Researcher: What is the target, and where is the site?

Modeller: It is a two-component system response regulator from Burkholderiales, possibly just one domain of it. The site spans helical surface near both ends of the chain and the neighbouring loops. Every structure and outcome here is a computational prediction, not a measurement.

Researcher: The target sequence is: MRTLFVEDNAELREQIGELLAEEGLAVVDCDCAEDALRLYTTQRFDLVITDVSLPQMSGIDLARAILRAQPGAWVVFLSGYALGENLSSFGPHVRALLKPFELEQLQALVEAVRASCSLRA

The starting binder, a 92-residue minibinder, is: RRRRFLQKKIDQLLLAQLRVRREVMSGDVSPDELERLAKKAFKALRERLIAGPDDEYSEDDVERFLERAYKQFWPKFRKELERKERERRRRQ

This is the structural model for those sequences.
Amino acid sequence: MRTLFVEDNAELREQIGELLAEEGLAVVDCDCAEDALRLYTTQRFDLVITDVSLPQMSGIDLARAILRAQPGAWVVFLSGYALGENLSSFGPHVRALLKPFELEQLQALVEAVRASCSLRA
Amino acid sequence: RRRRFLQKKIDQLLLAQLRVRREVMSGDVSPDELERLAKKAFKALRERLIAGPDDEYSEDDVERFLERAYKQFWPKFRKELERKERERRRRQ
Repeated sequence: MRTLFVEDNAELREQIGELLAEEGLAVVDCDCAEDALRLYTTQRFDLVITDVSLPQMSGIDLARAILRAQPGAWVVFLSGYALGENLSSFGPHVRALLKPFELEQLQALVEAVRASCSLRA
Repeated sequence: RRRRFLQKKIDQLLLAQLRVRREVMSGDVSPDELERLAKKAFKALRERLIAGPDDEYSEDDVERFLERAYKQFWPKFRKELERKERERRRRQ
């Protein structure tokens, strides 16, 4: 599964990127939402994982842009706070992962995306 | 804003959790109980950080807290690995 991963903290980007690769994901990472949006429009991704707290364009702004073009896209927010009740307003495949997260939570999200990709064949 | 400041502290906690995971995975023995205790400890630390007043914890305070928690947890983990290694040698 080709995954776009957005995180501005270089050490955290490296560590989480390795974790995602260990879960069998083909990870393309970047450090800002603007670059992520360019990558998303030029490449195919099965999953977008983005930190909410990014320097200029937020992870939420990124998700809104992606979901406007691809309403069924899988987007996972990484947040230090509960994002609250409105994830379903973004789209049917929008999820949040509260930091620090359990590995089992990440694994469950990855499997949900894999199952979805298989069904759409 | 207060949300971004706390995000930096939570990122440090996540990095500490991932570092412990890597050390567990790189050992000869990776006991599930020690990994479970590490997960519980870091989750509990996150909850204390969020529940407390934002102005109570500076970035340096969080760093010292995480380092102290890591030092307290890590000796127990190493002792358990050494015990399991001794048991494996006796069976052989």

Each mutant is compared with the incumbent, the best design so far. What about binder swaps L15Y, R21Q, F42I and I50V, the first two in helix 1 and the others in helix 2?

Modeller: The start has no reliable placement on the target, so the old residues have no assignable partners. The set is predicted to be damaging. The mutant is also unplaced, leaving the cause unknown.

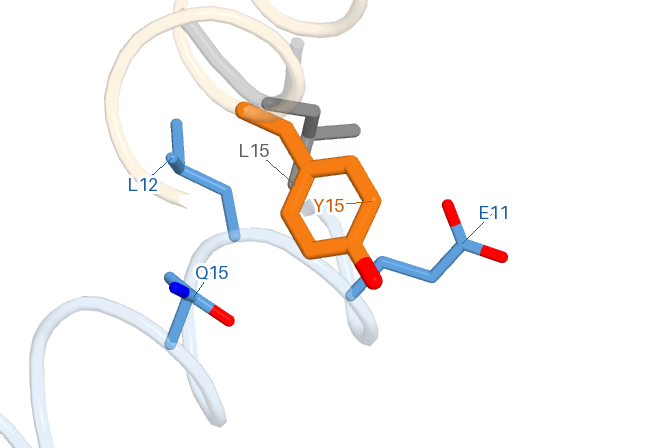
Binder swap L15Y near target E11, L12 and Q15, with the old side chain gray, the new one orange and target residues blue. Only one of the repeated predictions is pictured each time, with dashes for its possible hydrogen bonds; the discussion ignores those that don't recur across predictions.

Researcher: And L18V with R21K, in the binder's helix 1?

Modeller: Neither old residue has known contacts. The mutant is inferior by the score. Both swaps preserve chemical class, but no trustworthy pose emerges to explain their cost.

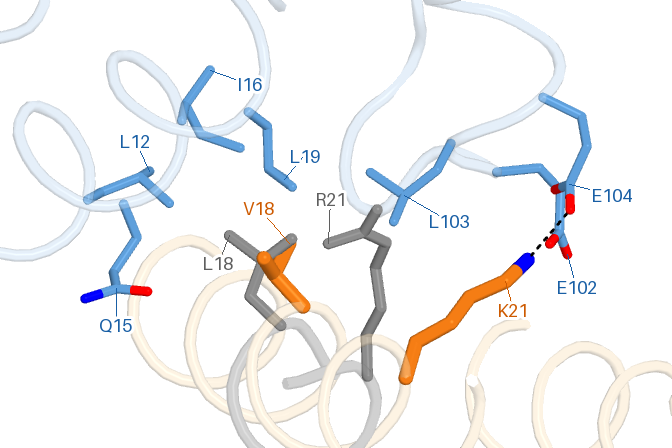
Binder swaps L18V and R21K near target Q15, I16, L19 and L103.

Researcher: What about I10L, D11E and L14V, on the same helix?

Modeller: Their original partners are likewise unknown. This mutant is predicted to bind more weakly, and its position stays uncertain. Valine favors helices less than leucine does, which might contribute.

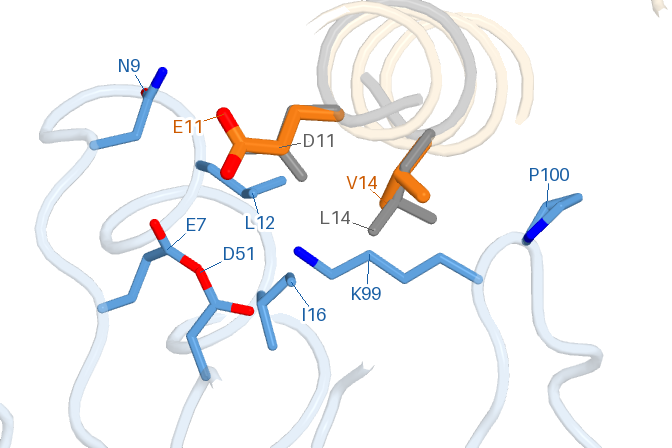
Binder swaps D11E and L14V near target N9, L12, K99 and P100.

Researcher: Suppose helix 1 takes R4Y, R21D and R22L?

Modeller: These replace three arginines with no established contacts. The combination is predicted to be damaging. It remains unplaced, though shedding positive charge could plausibly hurt against a site rich in glutamate.

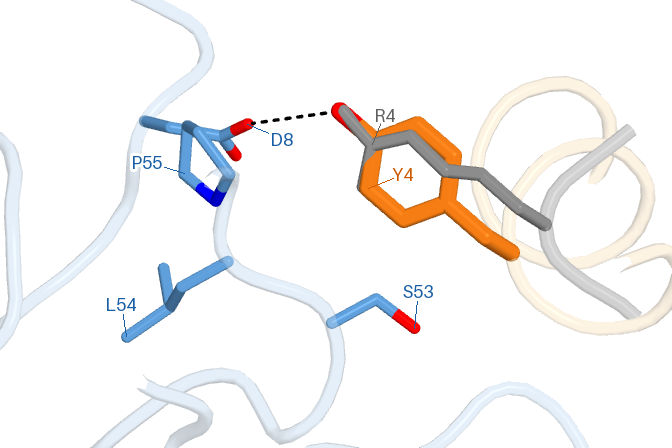
Binder swap R4Y near target D8, S53, L54 and P55.

Researcher: How do L14Q and Q17R fare in that helix?

Modeller: Again the old contacts are undefined. The pair is predicted to be tolerated, performing about like the start, which remains the incumbent. No dependable interface appears.

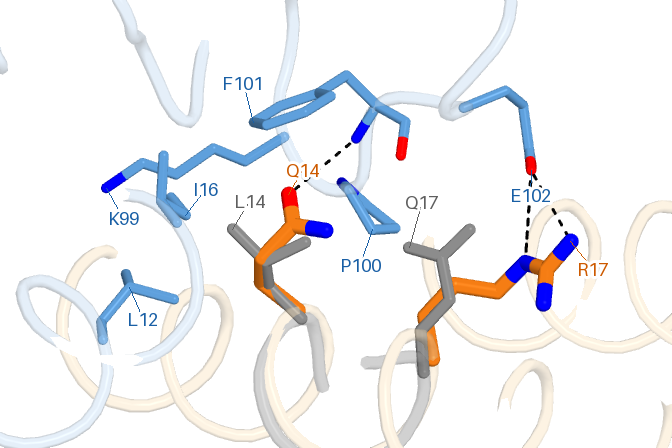
Binder swaps L14Q and Q17R near target L12, P100, F101 and E102.

Researcher: And L15R with R19N, also in helix 1?

Modeller: Neither original side chain has an identifiable partner. By the score, the mutant is inferior. It trades a hydrophobic group for a charge and removes a charge nearby, but without a credible pose neither can be blamed.

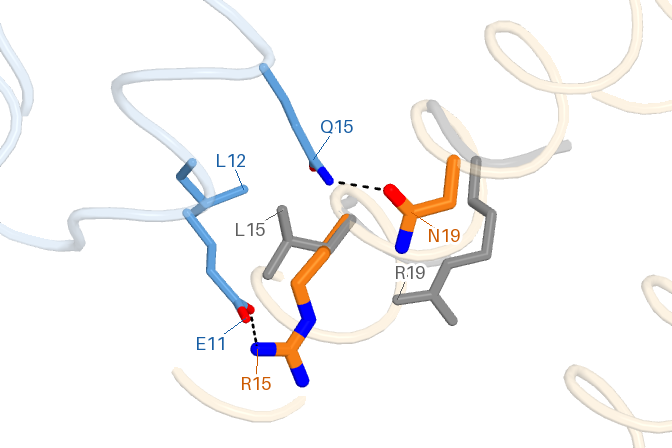
Binder swaps L15R and R19N near target E11, L12 and Q15.

Researcher: What about L15I, with F73M and K76Q in helix 3?

Modeller: The old residues have no known partners either. The mutant is predicted to bind more tightly and becomes the incumbent, with all three swaps carried forward. A definite pose appears: binder I15 rests against target E11 and L12, binder M73 against target P100, and binder Q76 against target E102. Isoleucine and methionine probably suit those nonpolar surfaces, but the credit is shared.

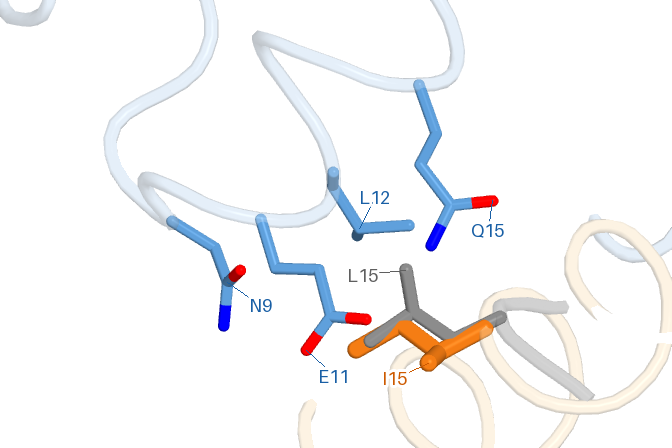
Binder swap L15I near target N9, E11, L12 and Q15.

Researcher: What happens with L6A in helix 1 and E80R in helix 3?

Modeller: Binder L6 only grazes target Y81, and binder E80 just brushes target L103. The swaps are predicted to be damaging, and the pose becomes unreliable. Such light contacts don't explain the loss.

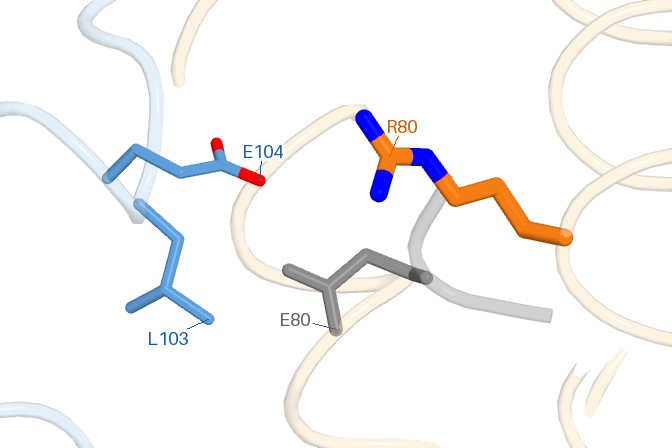
Binder swap E80R, overlaid on the incumbent's pose, near target L103 and E104.

Researcher: And R3K, L18F and K79L?

Modeller: Binder R3 lies against target Y81, binder L18 meets target Q15, and binder K79 forms a salt bridge with target E102. The mutant is far inferior by the score and has no settled placement. Leucine cannot keep that salt bridge, and phenylalanine may crowd the interface, so several causes are possible.

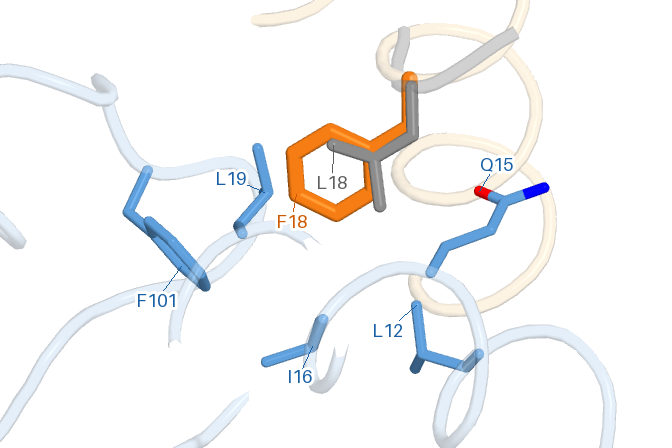
Binder swap L18F near target L12, Q15, I16, L19 and F101.

Researcher: What of L14Q, R19K, R21H and V24I, all in helix 1?

Modeller: Binder L14 contacts target L12, K99 and P100. Binder R19 pairs with target E11, while binder R21 touches target L19 and pairs with target E22. Binder V24 has no consistent partner. The set is predicted to be advantageous, giving a new incumbent.

Binder Q14 sits against target L12, P100 and F101 and hydrogen-bonds to the F101 backbone, which a leucine side chain cannot do. Binder K19 keeps the salt bridge and adds target Q15, binder H21 meets target L103, and binder I24 stays free. Elsewhere, binder L18 gains target I16 and binder Q76 hydrogen-bonds to target E102, while binder Q7 loses its packing against target S53. The backbone bond may help, but L14Q brought no gain alongside Q17R earlier, so context seems to matter.

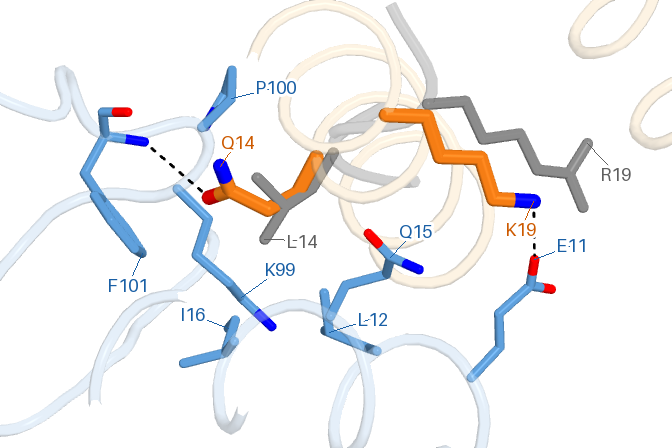
Binder swaps L14Q and R19K near target E11, L12, Q15, P100 and F101.

Researcher: How about R3V, I10L and L13W, on that same helix?

Modeller: Binder R3 contacts target Y81, binder I10 target G80 and K99, and binder L13 target P100. Weaker binding is predicted. Binder V3 and W13 keep the same partners, but binder L10 loses target K99. Leucine's different branching may fit less well there, although the swap is never tested alone.

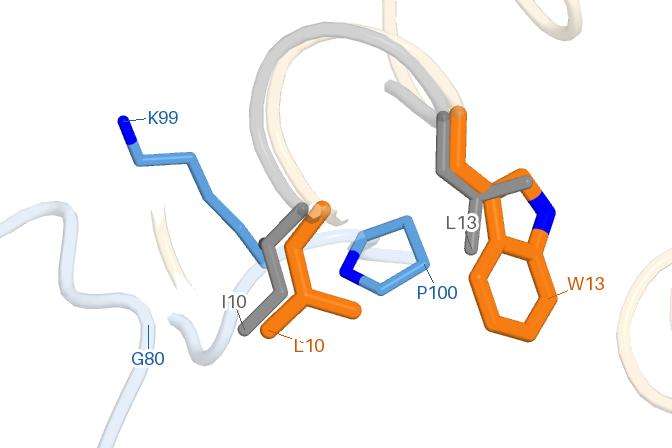
Binder swaps I10L and L13W near target G80, K99 and P100.

Researcher: And Q14I, Q17V, Q76D and E80F?

Modeller: Binder Q14 and Q17 both hydrogen-bond to the target's F101 backbone, binder Q76 bonds to target E102, and binder E80 skims target L103. This is predicted to be severely damaging, and no convincing pose survives. Isoleucine and valine side chains cannot hydrogen-bond, while aspartate would probably repel target E102.

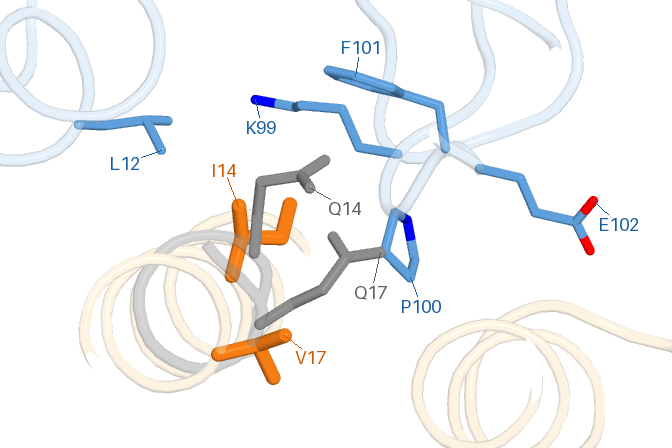
Binder swaps Q14I and Q17V near target L12, P100, F101 and E102.

Researcher: What about Q17N, Q76E and K79R?

Modeller: Binder Q17 and Q76 hold the bonds just described, and binder K79 now pairs with target E104. The mutant is predicted to bind much more weakly, again losing a reliable placement. Asparagine may be too short to reach the backbone, and glutamate puts another acid beside target E102.

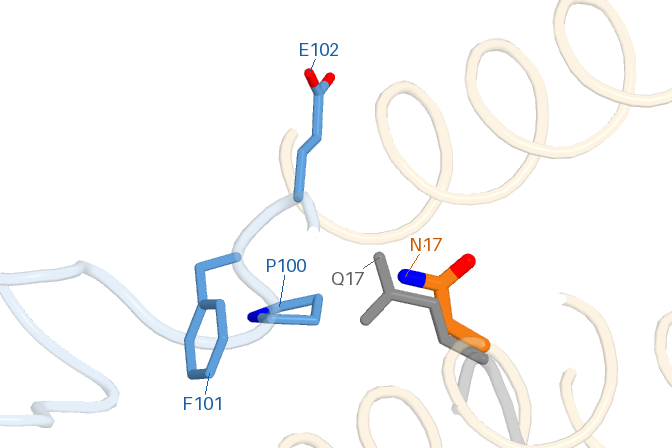
Binder swap Q17N near target P100, F101 and E102.

Researcher: And Q7E in helix 1 with E80S in helix 3?

Modeller: Binder Q7 lightly touches target S53 and Y81, as binder E80 does target L103. The mutant is superior by the score and takes over as incumbent. Binder E7 hydrogen-bonds to target S53, binder S80 remains marginal, and binder Q76 loses its bond to target E102. The carboxylate's new bond may help, as may removing an acid near the target's glutamates.

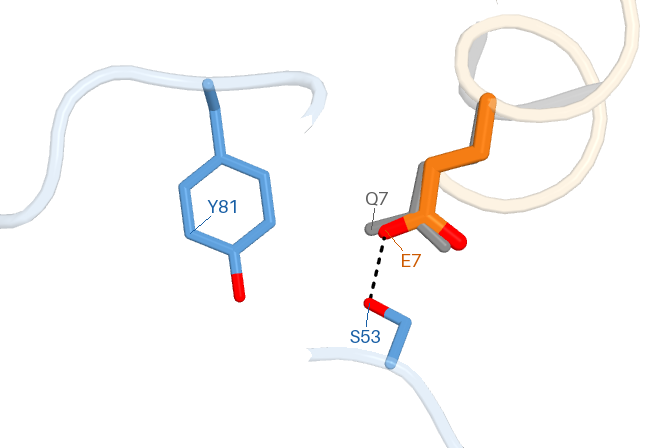
Binder swap Q7E near target S53 and Y81.

Researcher: What do R2A, Q17R and L81V do?

Modeller: Of these binder residues, only Q17 has a steady partner, the target's F101 backbone. The mutant proves far inferior by the score. Binder R17 lies against target L103 without that hydrogen bond, while binder A2 and V81 make no lasting contact. The lost bond is a plausible cause, though the other swaps could affect the binder's fold.

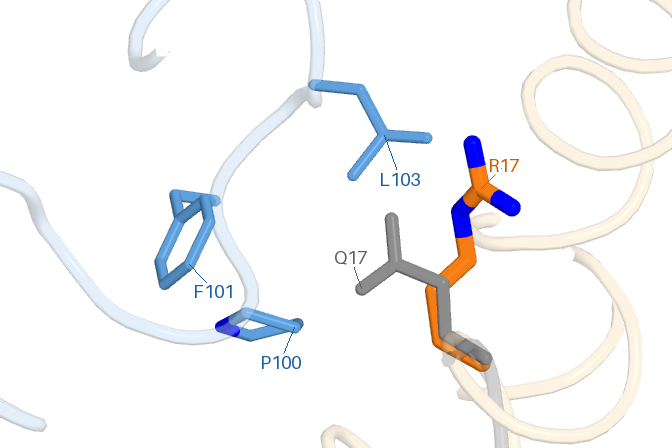
Binder swap Q17R near target P100, F101 and L103.

Researcher: And K8W with E23V, in helix 1?

Modeller: Neither old binder residue touches the target consistently. The pair is predicted to be advantageous, and both swaps enter the incumbent. The new residues have no steady target partners either, so contacts don't explain the gain.

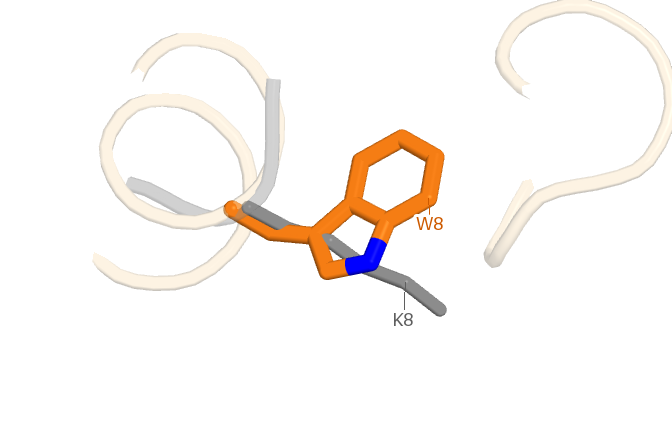
Binder swap K8W, with no target residue close enough to draw.

Researcher: What about Q17R with L18I?

Modeller: Binder Q17 bonds to the target's F101 backbone, and binder L18 covers target Q15, I16 and L19. The mutant is predicted to bind more weakly, so the incumbent stays.

Here binder R17 keeps the backbone bond and contacts target F101, E102 and L103, while binder I18 trades target I16 for L103. Binder D11 and S80 gain hydrogen bonds to target N9 and E104, respectively, but binder K19 loses target Q15 and binder H21 loses target E22. Arginine can therefore make the bond, and the cost may lie in disturbed packing along helix 1.

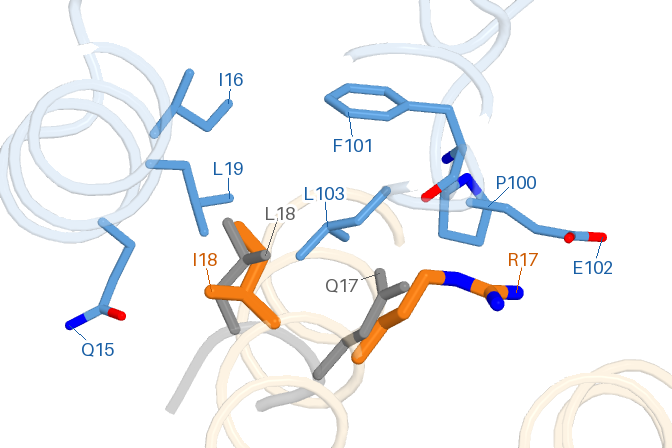
Binder swaps L18I and Q17R near target Q15, I16, L19, F101 and L103.

Researcher: Which design is best overall?

Modeller: The one carrying Q7E, K8W, L14Q, L15I, R19K, R21H, E23V, V24I, F73M, K76Q and E80S. It is far superior to the start by the score, with a confidently predicted interface. Its sequence is: RRRRFLEWKIDQLQIAQLKVHRVIMSGDVSPDELERLAKKAFKALRERLIAGPDDEYSEDDVERFLERAYKQMWPQFRKSLERKERERRRRQ

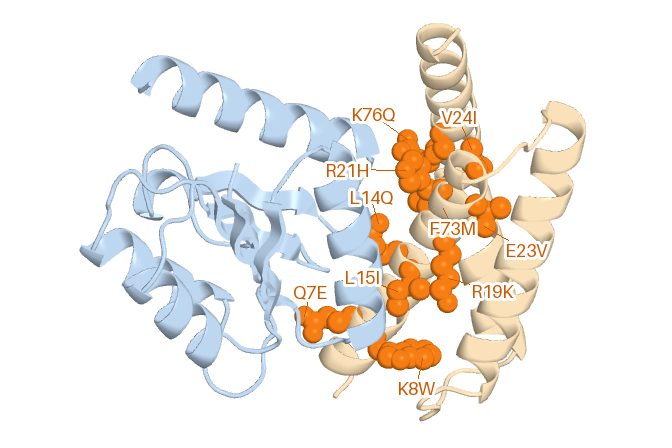
The final complex, with the target pale blue, the binder pale orange and side chains that differ from the start as orange spheres.

Researcher: So what does this target want from a binder?

Modeller: The predictions favor an interface carried by helix 1 and supported by helix 3. Binder Q14 and Q17 offer amides to the target's F101 backbone. Nonpolar binder I15 and L18 cover target L12, I16 and L19, binder I10 meets target K99, and binder L13 and M73 meet target P100.

Around them, binder R3 and E7 hydrogen-bond to target Y81 and S53, respectively, and binder D11 pairs with target K99 despite lying near target E7 and D51. Positive side chains answer the target's glutamates: binder K19 and R48 pair with target E11, binder R22 with target E18 and E22, binder R83 with target E22 and E23, and binder K79 with target E104. Binder H21 also hydrogen-bonds to target E22, and binder Q76 to the target's L103 backbone.

The predictions argue against acids at binder position 76, large side chains at 80, and replacing binder I10, Q17 or L18. Since swaps always come in groups, each of these preferences remains an inference.